# Mutating a minibinder against a Ralstonia Tle immunity protein domain

The target was the Tle cognate immunity protein 4 C-terminal domain-containing protein from Ralstonia.

Target sequence: MKNHIAFVFYDDGEGDSALVVSFHAKNFSGRGVAYFDAENISLMLDSFSVYPILSEKPPKIEWGTIDLSNPKGGLKEEHLHFSVWPLDTKGHLVASIRAAVPYVNIAGRFQYHASVDISTTYAAMTQFVEDMKSMLRGELSEVVLEEVIG

Starting binder: MKLGLTIKDVVERPTGTFLVILEDEDGNPRYMYKKDREKVIEYLKKKGAEKEIKIKTYEEFMQ

The two are predicted to dock like this:
Amino acid sequence: MKNHIAFVFYDDGEGDSALVVSFHAKNFSGRGVAYFDAENISLMLDSFSVYPILSEKPPKIEWGTIDLSNPKGGLKEEHLHFSVWPLDTKGHLVASIRAAVPYVNIAGRFQYHASVDISTTYAAMTQFVEDMKSMLRGELSEVVLEEVIG
Amino acid sequence: MKLGLTIKDVVERPTGTFLVILEDEDGNPRYMYKKDREKVIEYLKKKGAEKEIKIKTYEEFMQ
């Protein structure tokens, strides 16, 4: 089985939806769920098409708990993370995926968690964005980002 | 198959986006953003919660 990150958009038909992400690399596997609608995902996808991808501002899909005490605040605790960042200046990219589940009553600690990094390319990222958009339109049931060593 | 999410609050943020606070079947809070008020109203209608959930300002929510 090749190293990969797989994405499924699940719509429950009653107003709620989720992005389900599963991954496998070497002997490591994981799965996470982010409660996004199609518009949330679509807005985040635009950043994955930029050139060049900069290490200080990597495109990312993040989900978790929100810092409610900050009116402009984002994530307090990250339960799902997908990002792409440059390994070097020669066009070699890395896709990182992390999934985590906290302890029921303990903030700041994760009971179950997994992460992998896989190699990718700008060409693969262009295809990934196109495939994700197709999935959000209902034209594709799954998007698989296979590792590309290059 | 149902995700089992119940709407608890909807908050208009100073940024102009809307935060939907949900609860899953286990009682865990879940968070989703909606782009604008129109999208929130569509969502509330689809969830059957339009009469039960009032959109709060951030200030109202923090009281």
């Amino acid at each position: 089985m090749k190293n990969h990150i797989a994405f499924v958009f699940y719509d429950d038909g009653e107003g709620d939806s989720a992005l389900v992400v599963s991954f496998h690399a070497k002997n490591f596997s994981g799965r996470g769920v982010a409660y996004f609608d199609a518009e949330n995902i679509s807005l985040m996808l635009d950043s994955f098409s930029v050139y060049p991808i900069l290490s200080e501002k990597p495109p990312k899909i993040e989900w978790g708990t929100i810092d409610l005490s900050n009116p402009k605040g984002g994530l307090k605790e990250e339960h799902l993370h997908f990002s792409v960042w440059p390994l070097d200046t020669k066009g070699h990219l890395v896709a990182s995926i992390r999934a985590a589940v906290p302890y029921v009553n303990i903030a700041g600690r994760f009971q179950y968690h997994a992460s992998v990094d896989i190699s990718t390319t700008y060409a693969a990222m262009t295809q990934f964005v196109e495939d994700m958009k197709s999935m959000l339109r209902g034209e594709l049931s799954e998007v698989v980002l296979e590792e590309v060593i290059g | 198959m149902k995700l089992g999410l119940t709407i608890k609050d909807v908050v208009e943020r100073p940024t102009g986006t809307f935060l939907v606070i949900l609860e899953d079947e286990d009682g865990n809070p879940r968070y989703m953003y909606k782009k604008d008020r129109e999208k929130v109203i569509e969502y509330l209608k689809k969830k059957g919660a339009e009469k039960e959930i009032k959109i709060k300002t951030y200030e109202e929510f923090m009281q």

All structures here were computer-generated, and the effects on binding were predicted from them, not measured.

## Around the target's Asp37 and Glu14–Asp16 loop

The binder mutation Lys34Phe was predicted to be deleterious. Lys34, on the binder's third strand, had formed a salt bridge with the target's Asp37. The uncharged ring hardly reached that aspartate, and a few nearby contacts apparently did not compensate.

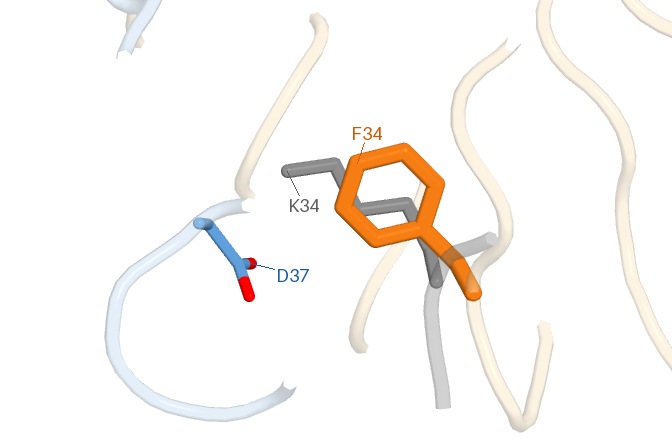
Lys34Phe beside Asp37, with the old side chain in gray, the new one in orange and target residues in blue. These views use one predicted model apiece and draw its polar contacts as dashes; the text counts only contacts that most of the models share.

Lys46Leu, in the binder's first helix, was predicted to be neutral. Lysine had rested against the target's Glu14 and Gly15 without a salt bridge, and leucine kept the Gly15 contact, suggesting that the charge was dispensable. The parent sequence was retained.

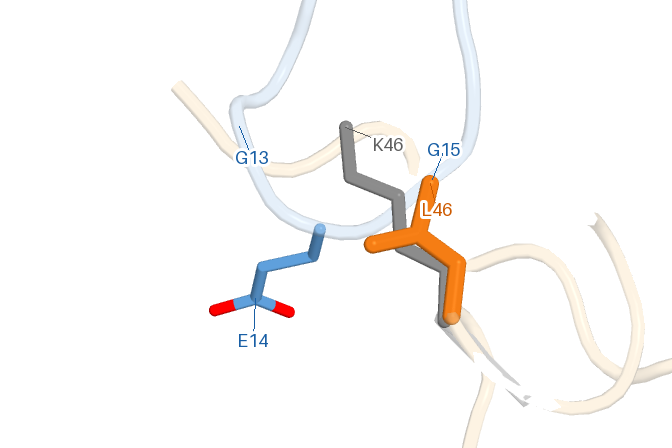
Lys46Leu with the target's Gly13, Glu14 and Gly15.

With Lys47Phe, one position along, the modelled interface deteriorated sharply. Lys47 had lain against the target's Gly15 and Asp16 and paired with the Asp16 carboxylate. The mutant could not be placed reliably, so its contacts were unknown, but losing that charge pair was a plausible cause.

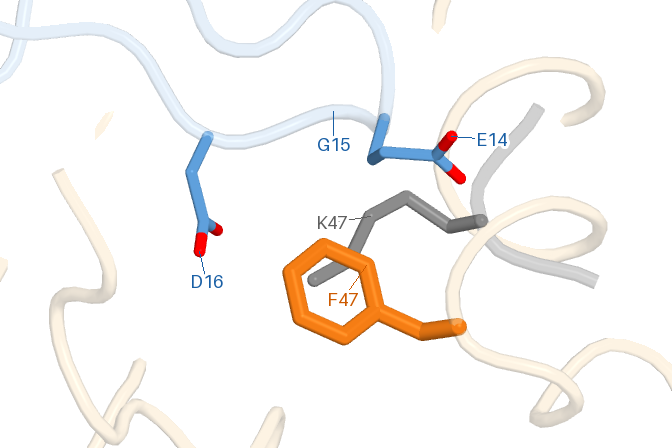
Lys47Phe with the target's Glu14, Gly15 and Asp16.

## Target Tyr35 and the Trp63–Pro71 stretch

Combining Arg30Trp and Tyr58His was expected to reduce affinity greatly. On the binder's third strand, tryptophan touched the target's Tyr35 and Trp63, as arginine had. In the second helix, the shorter histidine still met target Pro71 but lost tyrosine's hydrogen bonds to the backbone of Leu68 and Ser69. That loss may have mattered, although neither mutation was tested alone.

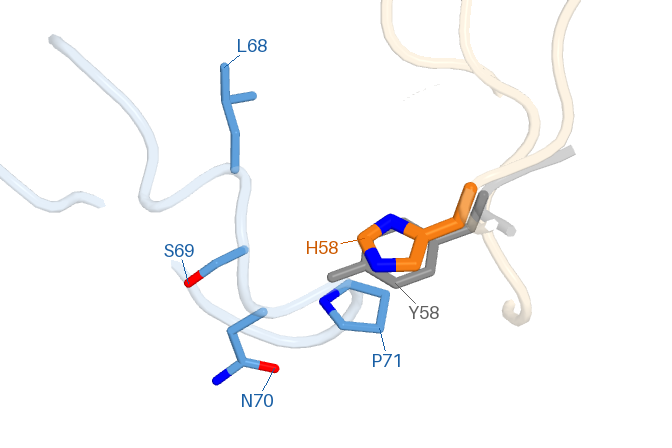
Tyr58His with the target's Leu68, Ser69, Asn70 and Pro71.

Leu5Asn was predicted to impair binding severely. Leu5, in the binder's N-terminal loop, had nestled against the target's Asp16 and Tyr35, whereas asparagine only grazed them. A polar amide was probably a poor substitute for hydrocarbon beside the aromatic ring.

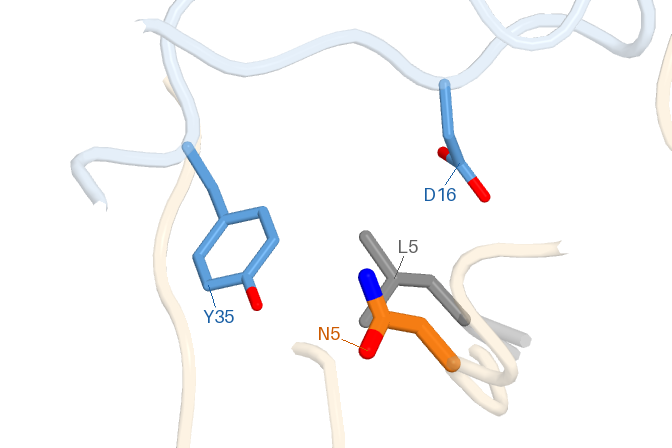
Leu5Asn with the target's Asp16 and Tyr35.

The modelled interface deteriorated with Leu19Met, on the binder's second strand. Both side chains touched the target's Ile66, although binder Tyr31 lost its contact with target Leu68 in the mutant. Branched leucine may have supported this hydrophobic cluster better than flexible methionine.

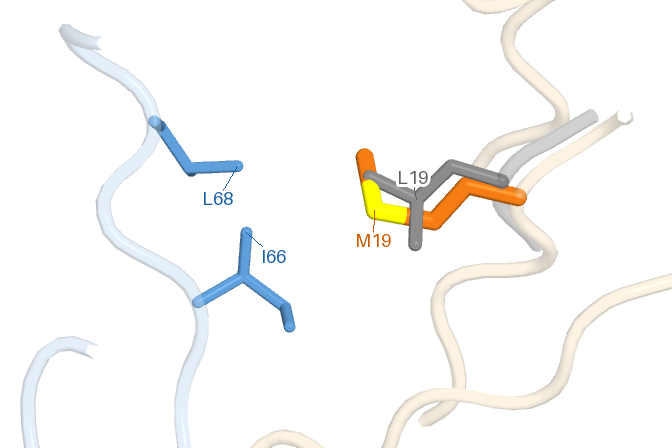
Leu19Met with the target's Ile66 and Leu68.

Tyr31Leu was predicted to be strongly deleterious. From the binder's third strand, Tyr31 had covered the target's Thr65, Ile66 and Leu68 while its backbone hydrogen-bonded to Trp63. Leucine kept only the Ile66 contact, perhaps because it lacked the reach to span this surface.

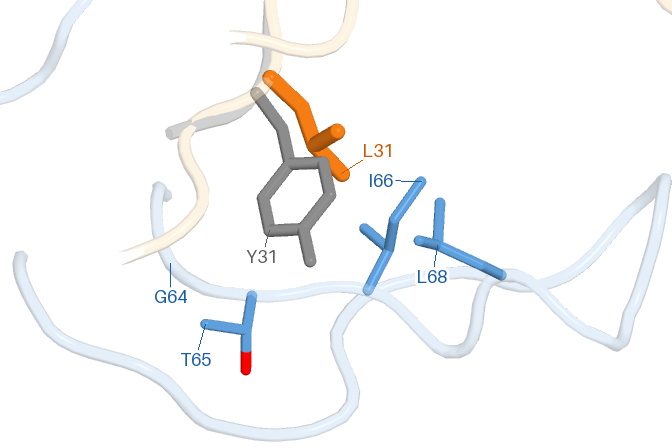
Tyr31Leu with the target's Gly64, Thr65, Ile66 and Leu68.

## The acidic patches and the binder's N-terminus

A large drop in affinity was expected for Lys34Glu. The salt bridge to the target's Asp37 gave way to two negative charges close together. Binder Tyr33 also lost its backbone hydrogen bond to target Asn40, and binder Lys35 its packing against target Glu39, so repulsion may have unsettled the neighbouring residues too.

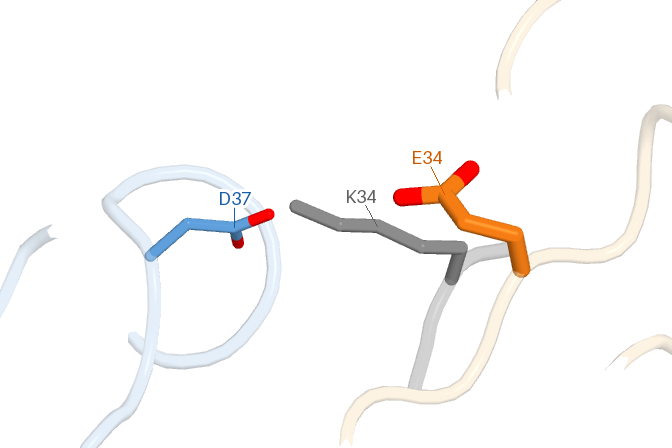
Lys34Glu beside the target's Asp37.

Together, Leu5Phe and Lys47Arg were predicted to impair binding. Phenylalanine still met the target's Asp16 and Tyr35, and arginine preserved the Asp16 salt bridge but lost the Gly15 contact. Binder Leu3 and Met32 both came away from target Tyr35, possibly crowded by the new ring, though the two mutations could not be judged separately.

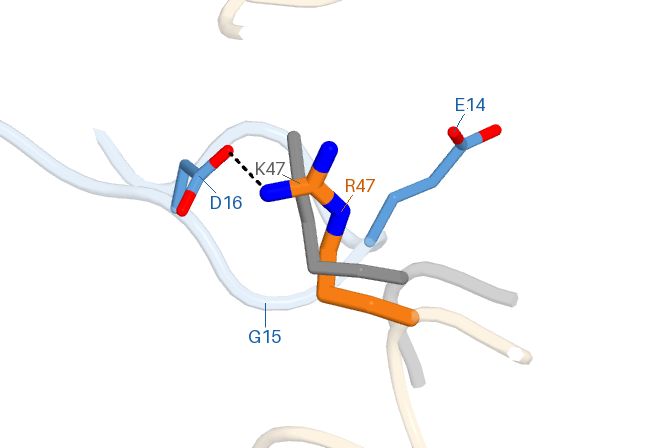
Lys47Arg with the target's Glu14, Gly15 and Asp16.

The double mutant Met1Leu and Leu5Met was also predicted to be deleterious. Leu1 kept the packing and backbone hydrogen bond to the target's Tyr10, and Met5 still touched Asp16 and Tyr35. These unchanged contacts did not explain the result.

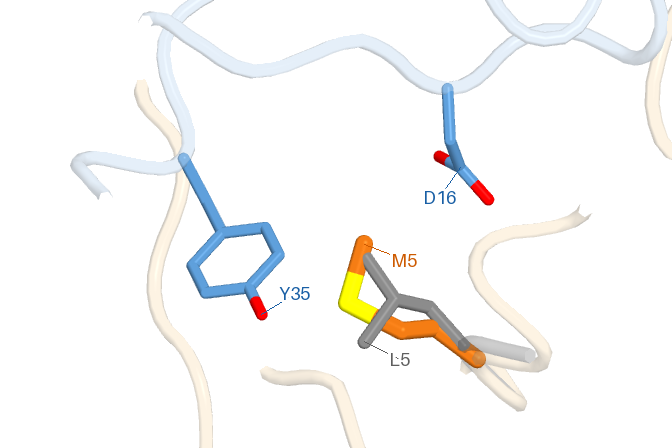
Leu5Met with the target's Asp16 and Tyr35.

Tyr43Arg, in the binder's first helix, made the modelled interface deteriorate badly. Tyrosine had packed against the target's Asp16 and hydrogen-bonded to it. Arginine formed a salt bridge there and a hydrogen bond to the Gly15 backbone, but its packing moved to Gly15. Binder Lys2, Leu3 and Lys46 each lost a contact, suggesting that the ring's fit mattered more than an added charge pair.

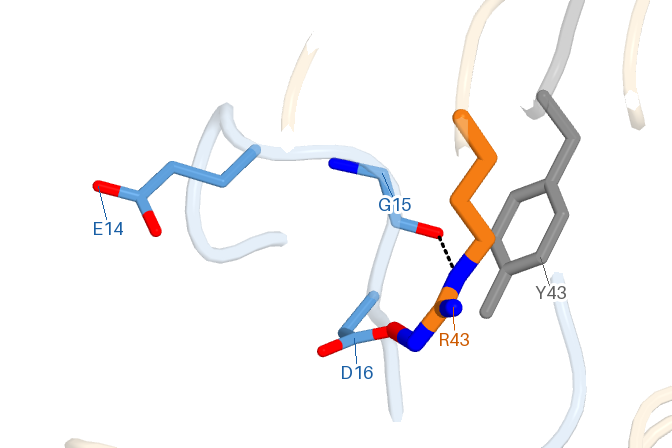
Tyr43Arg with the target's Glu14, Gly15 and Asp16.

## The binder's third strand and its surroundings

Tyr33Pro was predicted to improve binding. Tyrosine had leaned on the target's Ile66, whereas proline settled against Phe36 and kept the backbone hydrogen bond to Asn40. Binder Lys39 gained a salt bridge with target Glu39, while Leu3 lost some packing. Proline may have helped by fitting against the aromatic ring and stiffening the local backbone. This mutant became the parent sequence.

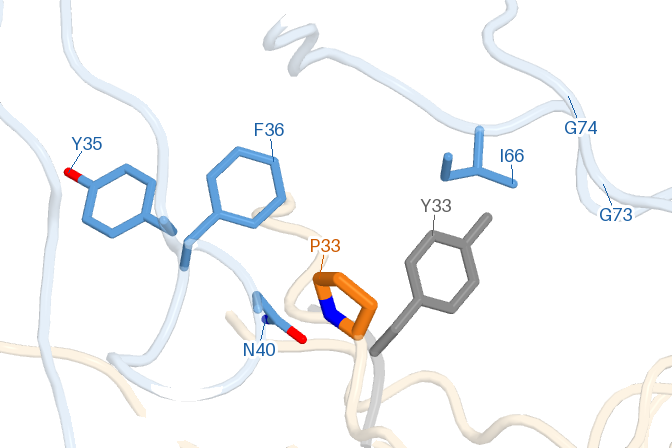
Tyr33Pro with the target's Tyr35, Phe36, Asn40 and Ile66.

Introducing Tyr31Asp and Lys39Leu together was expected to reduce affinity substantially. Asp31 kept the backbone hydrogen bond to the target's Trp63 and added one to the Ile66 backbone, but no longer covered Thr65 or Leu68. Leu39, in the first helix, lost the salt bridge to target Glu39, and binder Lys35 lost its own. Either the reduced packing or the missing charge pairs could have been responsible.

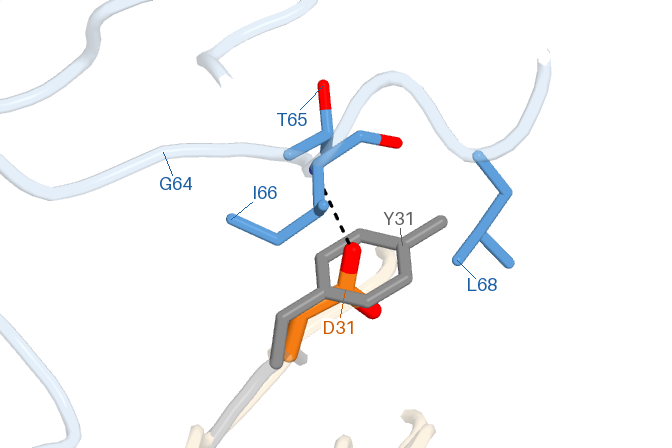
Tyr31Asp with the target's Gly64, Thr65, Ile66 and Leu68.

Lys34Phe, now on the Pro33 parent sequence, was predicted to be neutral and was not kept. The salt bridge again disappeared, but this time the ring lay against the target's Asp37, and binder Met32 gained contacts with Phe36 and Asp37. The neighbouring proline may have let packing stand in for the charge pair.

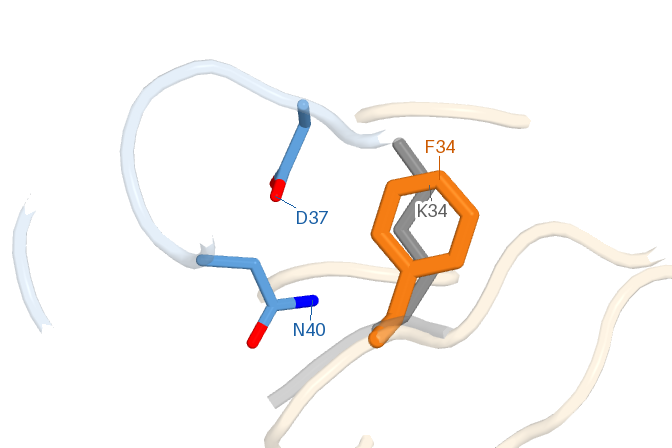
Lys34Phe with the target's Asp37 and Asn40.

The modelled interface improved with Arg13Met and Pro29Glu, and both entered the parent sequence. Arg13, on the binder's first strand, had hydrogen-bonded to the backbone of target Gly73, while methionine only brushed Asn70, Pro71 and Gly73. Position 29, on the third strand, made no lasting target contact before or after. Binder Leu3 and Thr15 regained packing on the target's Asp12 and Lys72, respectively, and the Lys39 salt bridge was lost. The contacts offered no clear explanation, and neither mutation could be credited alone.

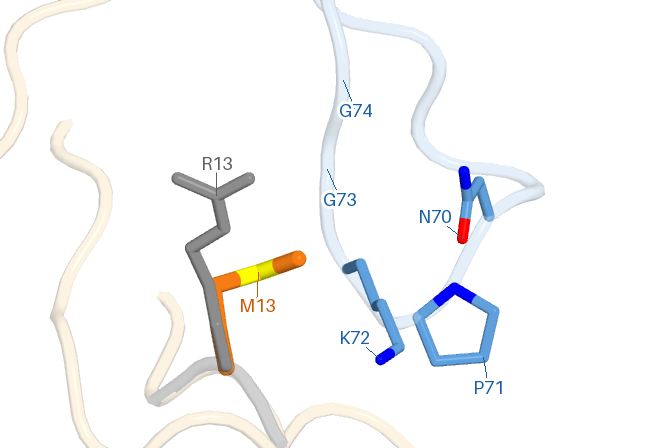
Arg13Met with the target's Asn70, Pro71, Lys72 and Gly73.

Pairing Asn28Phe with Lys34Phe was expected to leave affinity about the same. On the binder's third strand, Phe28 reached the target's Val104, where asparagine had made no consistent contact. Phe34 again traded the Asp37 salt bridge for packing. The extra hydrophobic contact brought no evident net gain, and the parent sequence stayed unchanged.

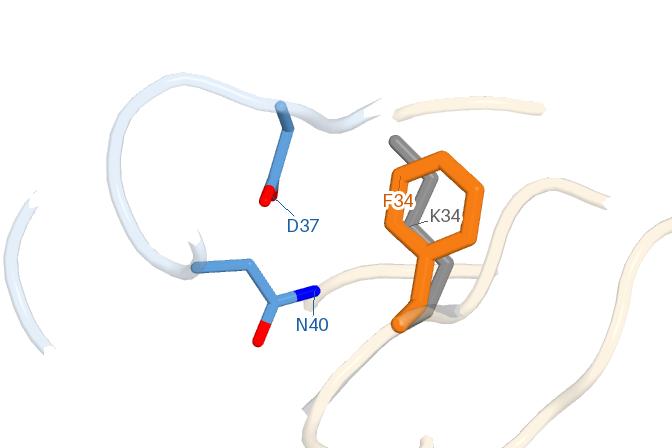
Lys34Phe with the target's Asp37 and Asn40.

Tyr31Met was predicted to be neutral and was not adopted. Methionine preserved the backbone hydrogen bond to the target's Trp63 and the packing on Thr65 and Ile66, and it also touched Leu68, which tyrosine no longer did in this parent sequence. Comparison with leucine and aspartate, tried on earlier backgrounds, suggested that reach mattered more than an aromatic ring.

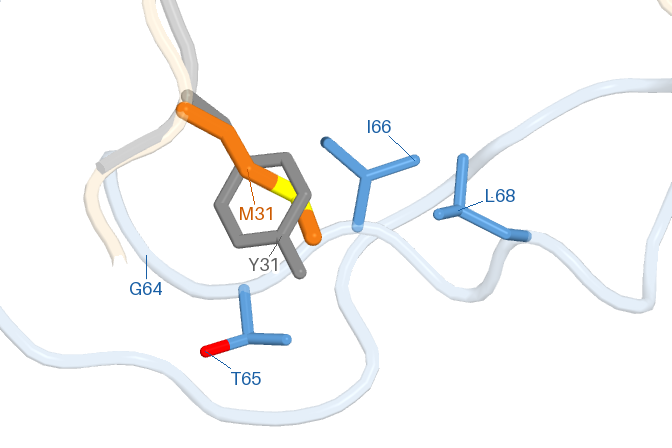
Tyr31Met with the target's Gly64, Thr65, Ile66 and Leu68.

## What this target wants from a binder

The best design carried Arg13Met, Pro29Glu and Tyr33Pro. It had a confidently modelled interface and was predicted to bind better than the starting binder.

Final binder: MKLGLTIKDVVEMPTGTFLVILEDEDGNERYMPKKDREKVIEYLKKKGAEKEIKIKTYEEFMQ

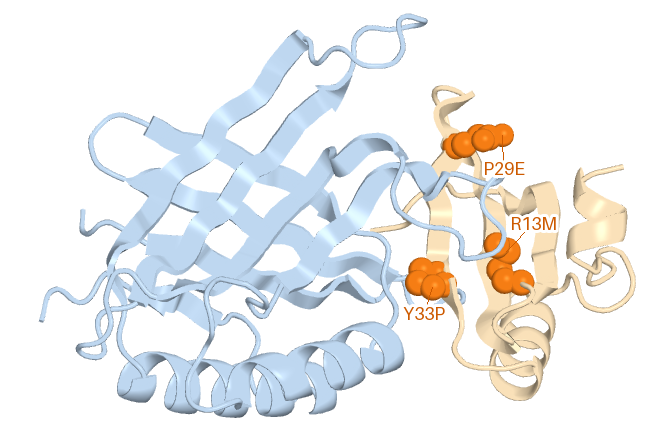
The final complex, with the target in pale blue, the binder in pale orange and the mutated side chains as orange spheres.

Around the target's Asp16 and Tyr35, the predictions favored binder Lys47 for a salt bridge, Tyr43 for packing plus a hydrogen bond, and Leu5 for compact hydrophobic contact. Nearby, Lys46 tolerated leucine, and binder residues 1–3 lay along the target's Tyr10–Ser17 segment.

Along the target's Trp63–Pro71 stretch, they favored Leu19 and a long, largely nonpolar side chain at binder position 31, either tyrosine or methionine. Tyr58 also seemed worth keeping for its hydrogen bonds to the target backbone, although it was never changed alone.

Beside the target's Phe36 and Asp37, they favored Pro33 followed by Lys34, with phenylalanine an equal alternative only in designs containing the proline. Met13 and Glu29 were supported only as a pair.

The changes to avoid, according to the models, were a negative charge facing Asp37, an aromatic ring in place of Lys47, arginine in place of Tyr43, a small polar residue at position 5 and a shorter side chain at position 31.